# Side-chain changes in a minibinder against a Nitratireductor response regulator

The target was a response regulator receiver protein from Nitratireductor, or possibly a single domain of it.

Target sequence: MVKCSEVSHLVLAKDSVLNNPPLSGMRVLIVEEEAIVAMDIEELCKECGAEAVTIVTNRSHLTEDLLQPRPHVAILDTKMNGNSTHEFASLLHAASVPFVFASGYTADQAYFQEFPDSPVLEKPFANEHLLEVLVSLTAVRS

Starting binder, 89 residues: SKLDQAKKLLIELVKEQKVEAEKANMEEKDREKLLRLLNKIAEEFDKAETPEKLESVAKLLPIYVKKFMGVDVSGIEKYINEVLAIAFQ

In silico complex, binder last:
Amino acid sequence: MVKCSEVSHLVLAKDSVLNNPPLSGMRVLIVEEEAIVAMDIEELCKECGAEAVTIVTNRSHLTEDLLQPRPHVAILDTKMNGNSTHEFASLLHAASVPFVFASGYTADQAYFQEFPDSPVLEKPFANEHLLEVLVSLTAVRS
Amino acid sequence: SKLDQAKKLLIELVKEQKVEAEKANMEEKDREKLLRLLNKIAEEFDKAETPEKLESVAKLLPIYVKKFMGVDVSGIEKYINEVLAIAFQ
């Protein structure tokens, strides 16, 4: 199990990680149909200092309201309830919210190509890999 | 119903994994995380209204058991497939 403190090889000294967790102050939006996966990601983000974590498990709740306040980073499932999340990805992009795709086996490569700055994580993914991506997205966008 | 029968078997499998999690050599923080995830899996099994939903949740169980305990899960995977066959009847 990878812990927040165990990612210190990607940041400064271990004390720096403990005193300034990698997601400190960040608002994270999780768009994930499977509640168990969303809970796993939420716990990782909170362990790493996230100020707020918002979870959306139902496509009908993917609205502009999620951008107020604006998330610092999002994790976006490619489909919810059998339907593409593309329209919401366009809203995130227009609002300059960086995001990572969390993809199942049947992911559409054309979808990813429309958002070339957004990394793709194939499920199931390691917590350390997700954290590395989230830190990278929040650092680049600062 | 066949779905309810399958749910009951999968919920019992979760209970077995919780017992194994209590015995496993792991940090207490990790054990607490795994136990919370296992409880959530049981809740999602109970809430499942279709065999397809039950299958999607069931496939997550061996993933998290392996992730946290580092054990071979092939026996669990085989059992899950047998139980899911009941649900799809």

The site centered on a target helix bearing nonpolar I36, V37 and M39 alongside acidic D40, E43 and E47. Target loop residues M1, K3 and E34 also formed part of it. The binder faced this surface with its second and third helices.

All structures and binding outcomes were computational predictions, and none was measured. Each trial altered the template, meaning the best binder up to that point, and was compared with it. Residues belong to the binder unless identified as the target's.

## 1. E32→A

E32, in helix 2, had no stable contact with the target and was changed to alanine. Predicted binding stayed about level, and the template was kept. A32 made no stable contact either, which suggested that this side chain mattered little to the interface.

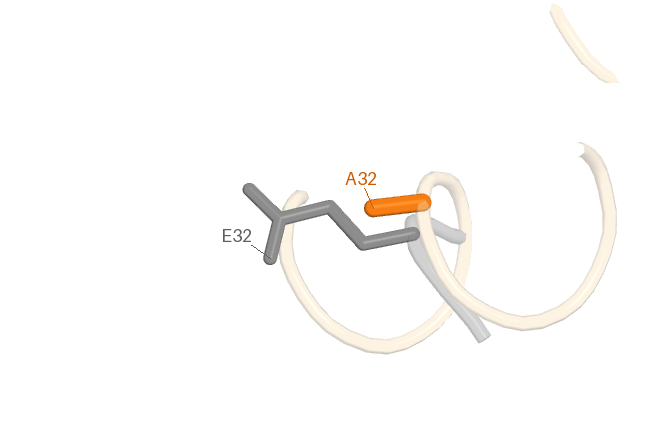
E32→A, with the old side chain in gray and the new in orange; target residues, blue in the close-ups, are too distant to appear here. Only one of the repeated predictions is pictured each time, with dashes for its possible hydrogen bonds; the discussion ignores those that don't recur across predictions.

## 2. K29→N and L37→Y

In helix 2, K29 formed a salt bridge with target E47, and L37 rested against target D40. Under K29→N and L37→Y, the modelled interface became weaker, and neither change was kept. The variant could not be placed reliably on the target. Removing a positive charge or forcing a hydroxyl into the interface may have been responsible, but the effects were not separated.

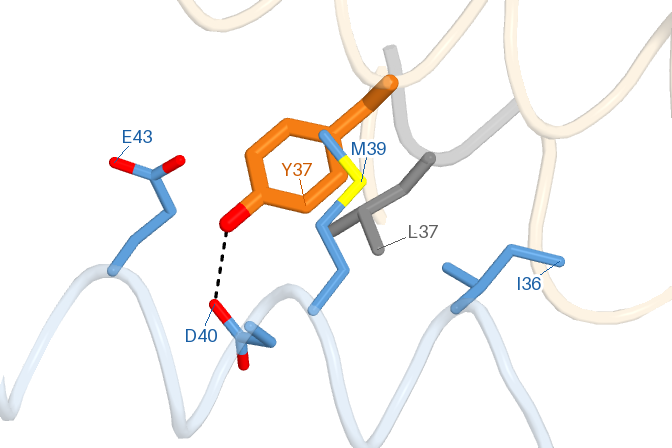
L37→Y, shown with target I36, M39, D40 and E43.

## 3. L37→F and K67→R

L37, which lay against target D40, became phenylalanine, and K67 in helix 3 became arginine. K67 had touched target M1, formed a salt bridge with target D40 and hydrogen-bonded to target N127. Computed against the template, the outcome was positive for binding, and both changes were carried forward.

F37 reached target I36 and M39 as well as D40. R67 kept the contact with target M1 and the salt bridge, but not the hydrogen bond. The phenyl ring plausibly covered the nonpolar patch more fully than leucine had, although the gain belonged to the pair and could not be assigned to either change.

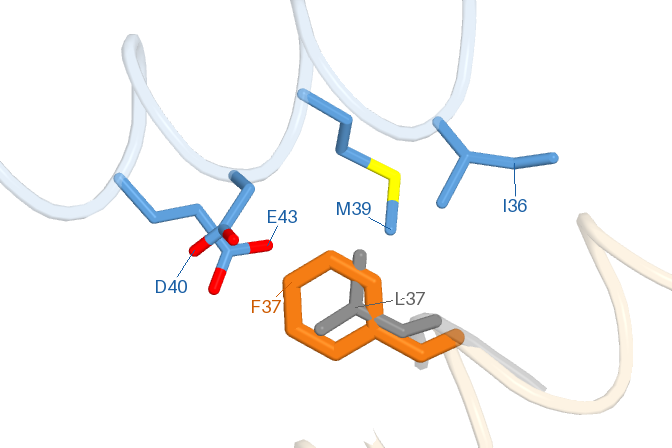
L37→F, shown with target I36, M39, D40 and E43.

## 4. K40→Y and E44→K

In helix 2, K40 lay across target I36 and M39, while E44 touched target I36 and sat near the like-charged target E34. The predicted effect of K40→Y with E44→K was to weaken binding greatly, so the template stood.

No dependable bound structure emerged, leaving no contacts to explain the loss. A lysine at 44 might have been expected to attract target E34, but any such benefit was apparently outweighed, perhaps by disturbed packing around target I36.

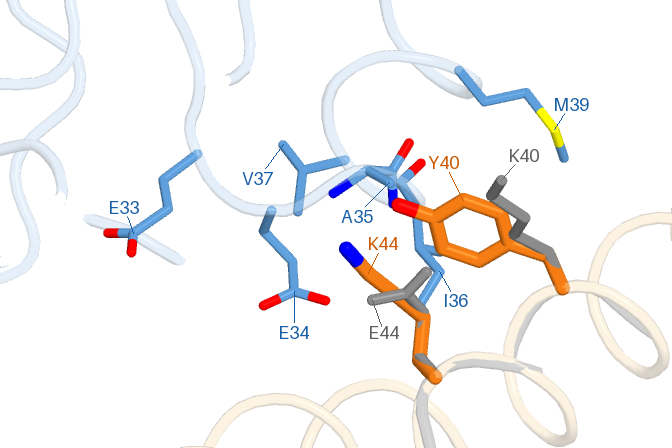
K40→Y and E44→K, overlaid on the template's pose, with target E34, A35, I36 and M39 among the residues drawn.

## 5. K33→W and S56→H

K33 in helix 2 touched target M1 and formed a salt bridge with target E47, whereas S56 in helix 3 only grazed target E34. The combination of K33→W and S56→H was notable because it severely impaired predicted binding, and it was discarded.

The variant's position on the target was uncertain. Tryptophan could not have preserved the salt bridge, and either new ring may have crowded the interface.

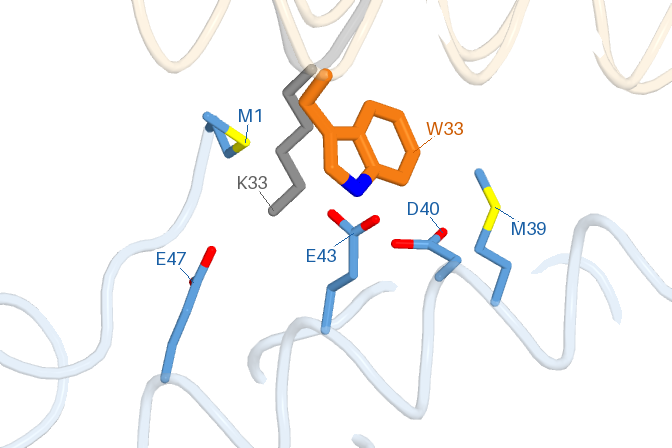
K33→W, overlaid on the template's pose, with target M1, M39, D40, E43 and E47.

## 6. E44→D

E44, which contacted target I36 and lay close to target E34, was shortened to aspartate. After this change, the predicted affinity was much lower, and the template kept E44.

D44 remained near the negative charge of target E34 but no longer reached target I36. Removing a methylene thus appeared to sacrifice useful packing while leaving the repulsion in place. The carbon stretch of a charged side chain can itself serve as a nonpolar contact.

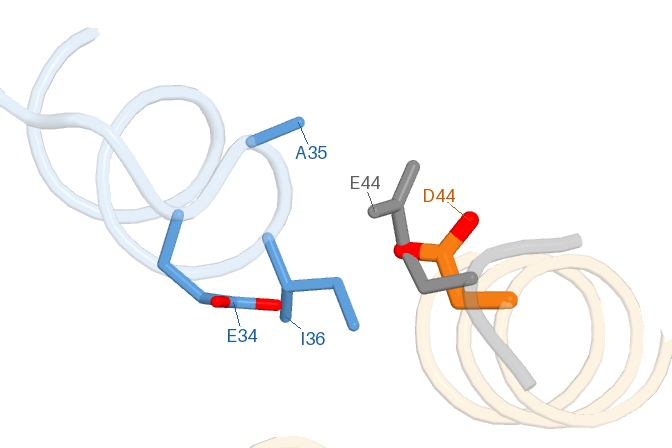
E44→D, shown with target E34, A35 and I36.

## 7. K33→N and V57→K

K33 contacted target M1 and paired with target E47, and V57 in helix 3 lightly brushed target E34 and I36. Given K33→N and V57→K, computed binding dropped sharply, and the template was unchanged.

The complex was too uncertain for new contacts to be read. As in trial 5, position 33 had lost its positive charge, which offered a plausible shared cause, though each trial included a second change.

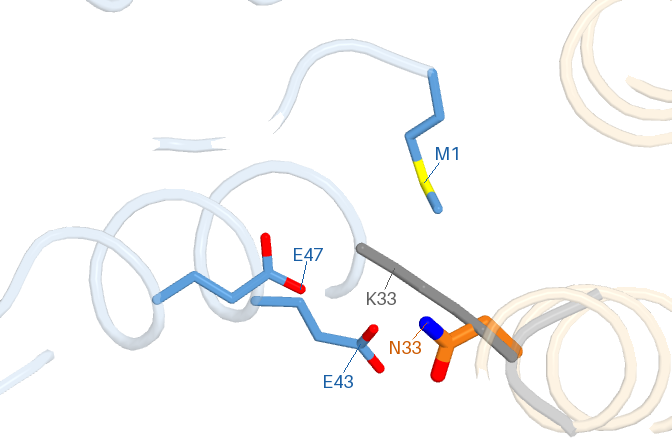
K33→N, overlaid on the template's pose, with target M1, E43 and E47.

## 8. I41→F

I41, in helix 2, sat against target I36 and was changed to phenylalanine. Under this change, the modelled interface became much stronger, and F41 joined F37 and R67 in the template.

F41 contacted the same residue, target I36, but its surroundings shifted. E44 gained contact with target A35, S56 formed a hydrogen bond to target E34, and L60 lost contact with target V37. The larger ring probably fitted more closely against target I36 and adjusted how the helices sat on the site.

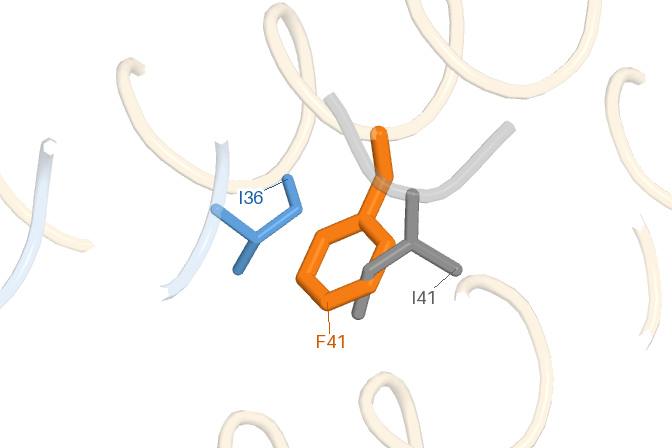
I41→F, shown with target I36.

## 9. R36→D

R36, in helix 2, formed a salt bridge with target E43 and was changed to the oppositely charged aspartate. Computed against the template, the outcome was essentially flat for binding, and R36 was retained.

D36 made only glancing contact with target M39, and K33 no longer touched target E43. The lost salt bridge seemed dispensable, as ion pairs often are when water competes for both partners.

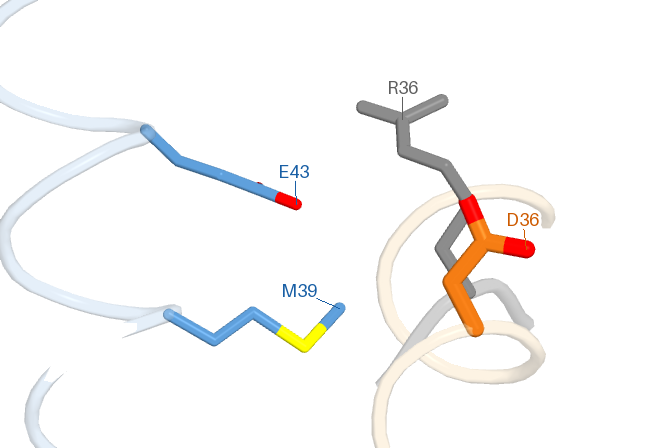
R36→D, shown with target M39 and E43.

## 10. E44→M and V57→L

E44 now lay against target A35 and I36, still near target E34, while V57 skimmed target E34 and I36. The expected effect of E44→M with V57→L was a large weakening of binding, and neither was adopted.

M44 touched target A35 but not I36, L57 remained marginal, and the hydrogen bond from S56 to target E34 disappeared. Removing the like-charge pairing evidently did not compensate. The lost contact with target I36 echoed trial 6 and pointed toward position 44, without excluding a role for L57.

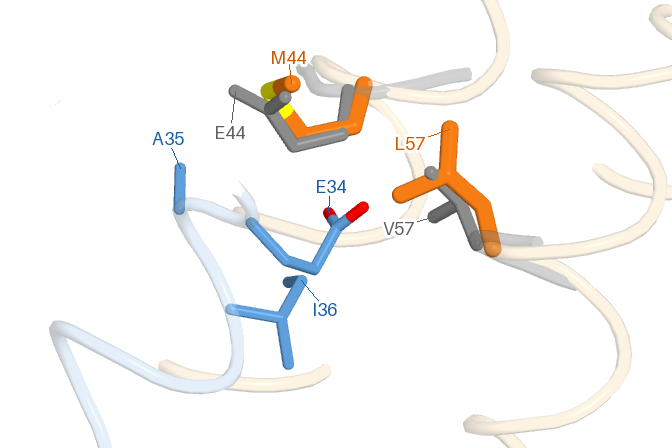
E44→M and V57→L, shown with target E34, A35 and I36.

## 11. V57→R

V57, at the fringe of target E34 and I36, was changed to arginine. The change was notable because it hardly moved predicted binding, and the template kept V57.

R57 lay against target E34 and formed a salt bridge with it, and L60 regained target V37. However, K53 lost its own salt bridge to target E34, and K40 lost contact with target I36. The new ion pair appeared simply to replace an existing one.

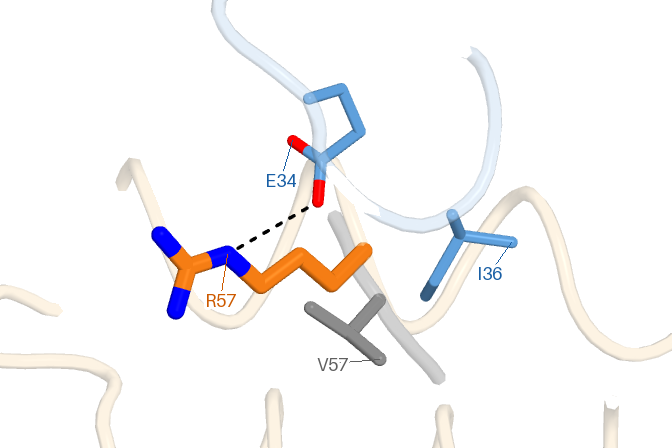
V57→R, shown with target E34 and I36.

## 12. D30→E and F37→W

In helix 2, D30 formed a salt bridge with target K3, and F37 now rested on target M39 and D40. After D30→E and F37→W, the computed affinity was far lower, and both changes were dropped.

E30 had no persistent target contact. W37 touched target I36, M39 and D40, while K33 lost contact with target E43. The indole may have been too bulky to sit well despite its wider reach, and the missing salt bridge may also have contributed.

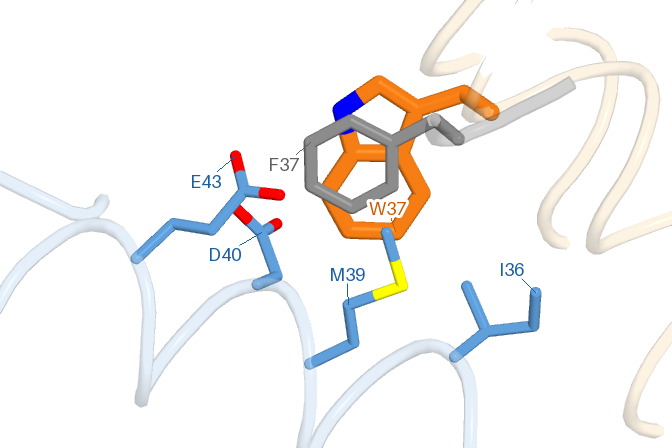
F37→W, shown with target I36, M39, D40 and E43.

## 13. D30→N

D30, the partner of target K3, was changed to its neutral counterpart, asparagine. Predicted binding stayed roughly level, and D30 remained in the template.

N30 gave up the salt bridge and touched target M1, while K33 exchanged its contact with target E43 for one with target M1. Either the bridge mattered little or the new contacts offset it. This made W37 the likelier, though unproven, cause of the loss in trial 12.

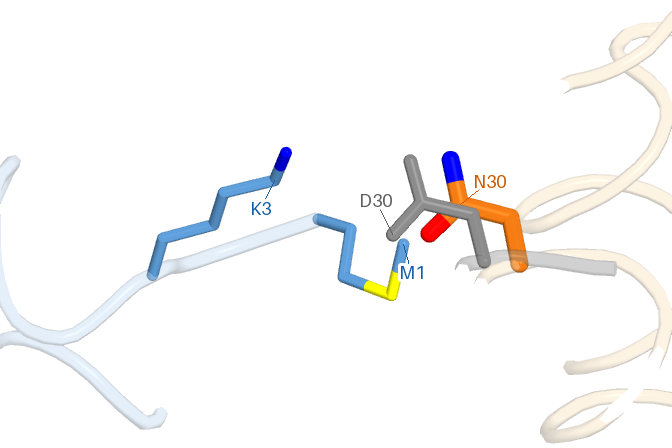
D30→N, shown with target M1 and K3.

## 14. F37→V and F68→L

F37 covered target M39 and D40, and F68 in helix 3 lay against target M1. Under F37→V and F68→L, the predicted interface became weaker, and the template kept both rings.

L68 still contacted target M1, but V37 scarcely reached target M39. K33 left target E47 to pair with target D40 and E43 and touch target M1. L60 lost target I36, and E44 was no longer close to target E34. Valine probably underfilled the interface and let it rearrange, although a cost from L68 could not be ruled out.

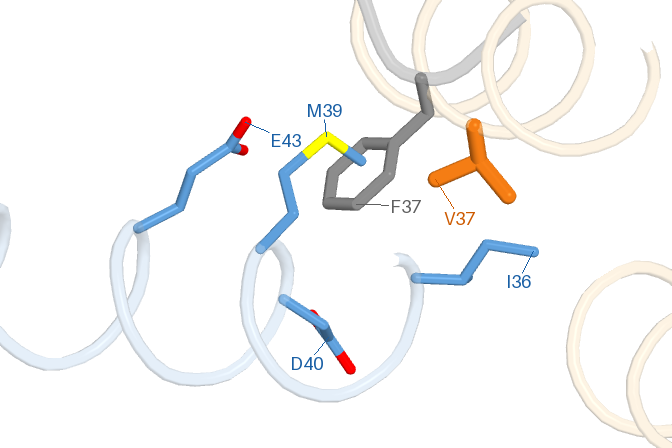
F37→V, shown with target I36, M39, D40 and E43.

## 15. F37→L and Y64→K

F37, against target M39 and D40, was returned to leucine, and Y64 in helix 3 became lysine. Y64 had contacted target I36 and D40 and hydrogen-bonded to the latter. Computed against the template, the outcome was strongly negative for binding, and the pair was not kept.

L37 only brushed target I36 and M39, and K33 lost contact with target E43. K64 formed a salt bridge with target D40 but did not reproduce the tyrosine's packing. An added ion pair apparently could not make up for removing both rings.

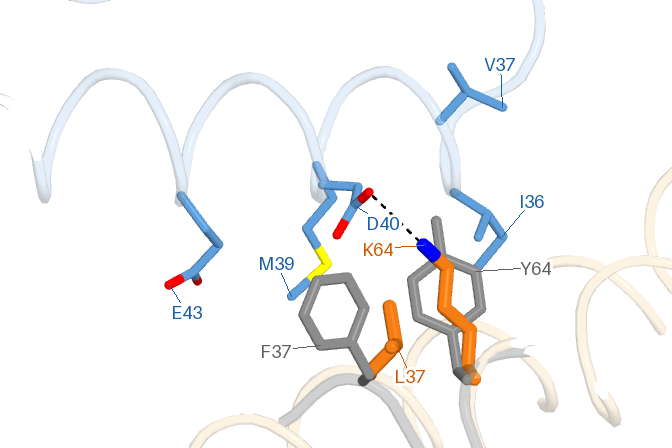
F37→L and Y64→K, shown with target I36, V37, M39, D40 and E43.

## 16. Y64→T and R67→M

Y64 lay against target I36 and hydrogen-bonded to target D40, while R67 touched target M1 and formed a salt bridge with target D40. The modelled effect of Y64→T with R67→M was to weaken binding greatly, and the template stood.

T64 and M67 contacted only target M1, which F37 now also reached. The likely cost was the combined loss of polar partners for target D40 and of aromatic cover for target I36, in unknown proportions.

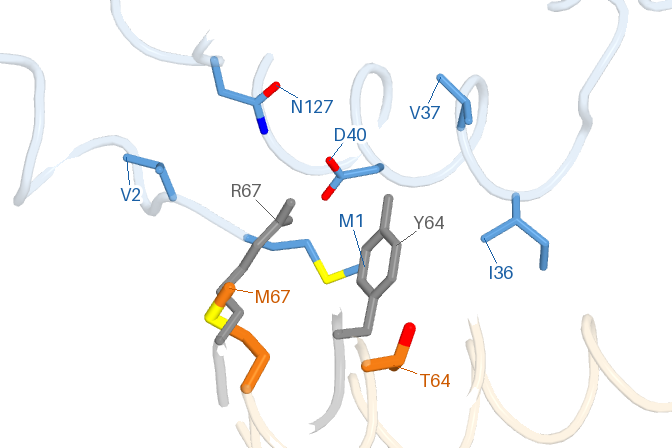
Y64→T and R67→M, shown with target M1, V2, I36, V37, D40 and N127.

## The final design and what the predictions favored

The best design carried L37→F, I41→F and K67→R. It was predicted to bind far better than the starting binder, and its interface was modelled with confidence.

Final sequence: SKLDQAKKLLIELVKEQKVEAEKANMEEKDREKLLRFLNKFAEEFDKAETPEKLESVAKLLPIYVKRFMGVDVSGIEKYINEVLAIAFQ

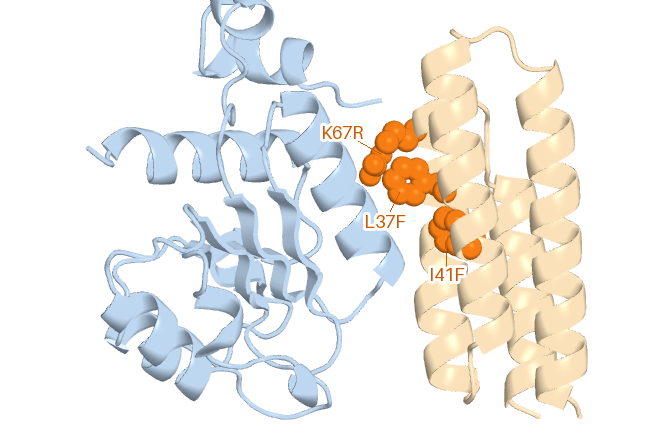
The final complex, with the target in pale blue, the binder in pale orange and the side chains changed from the start as orange spheres.

The predictions favored close packing around target I36 and M39, supplied by F37, K40, F41, E44, L60 and Y64. Phenylalanine at 41 had the clearest support, giving a large predicted gain on its own. Glutamate at 44 was strongly preferred to aspartate despite the nearby target E34, and variants with lysine or methionine there also fared poorly. Phenylalanine appeared to suit 37 better than smaller, larger or more polar side chains, although every comparison involved a second change.

Around this core, the predictions favored partners for the target's acids: tyrosine at 64 and a positive side chain at 67 for target D40, and lysine at 33 for target E47. These preferences also rested on paired changes. Positions 30, 32, 36 and 57 each tolerated the change tested alone there.

On this evidence, the changes to avoid were those that gave up packing on target I36 to improve charge pairing, or that removed the partners of target D40 and E47. A new salt bridge was not in itself enough to raise predicted affinity.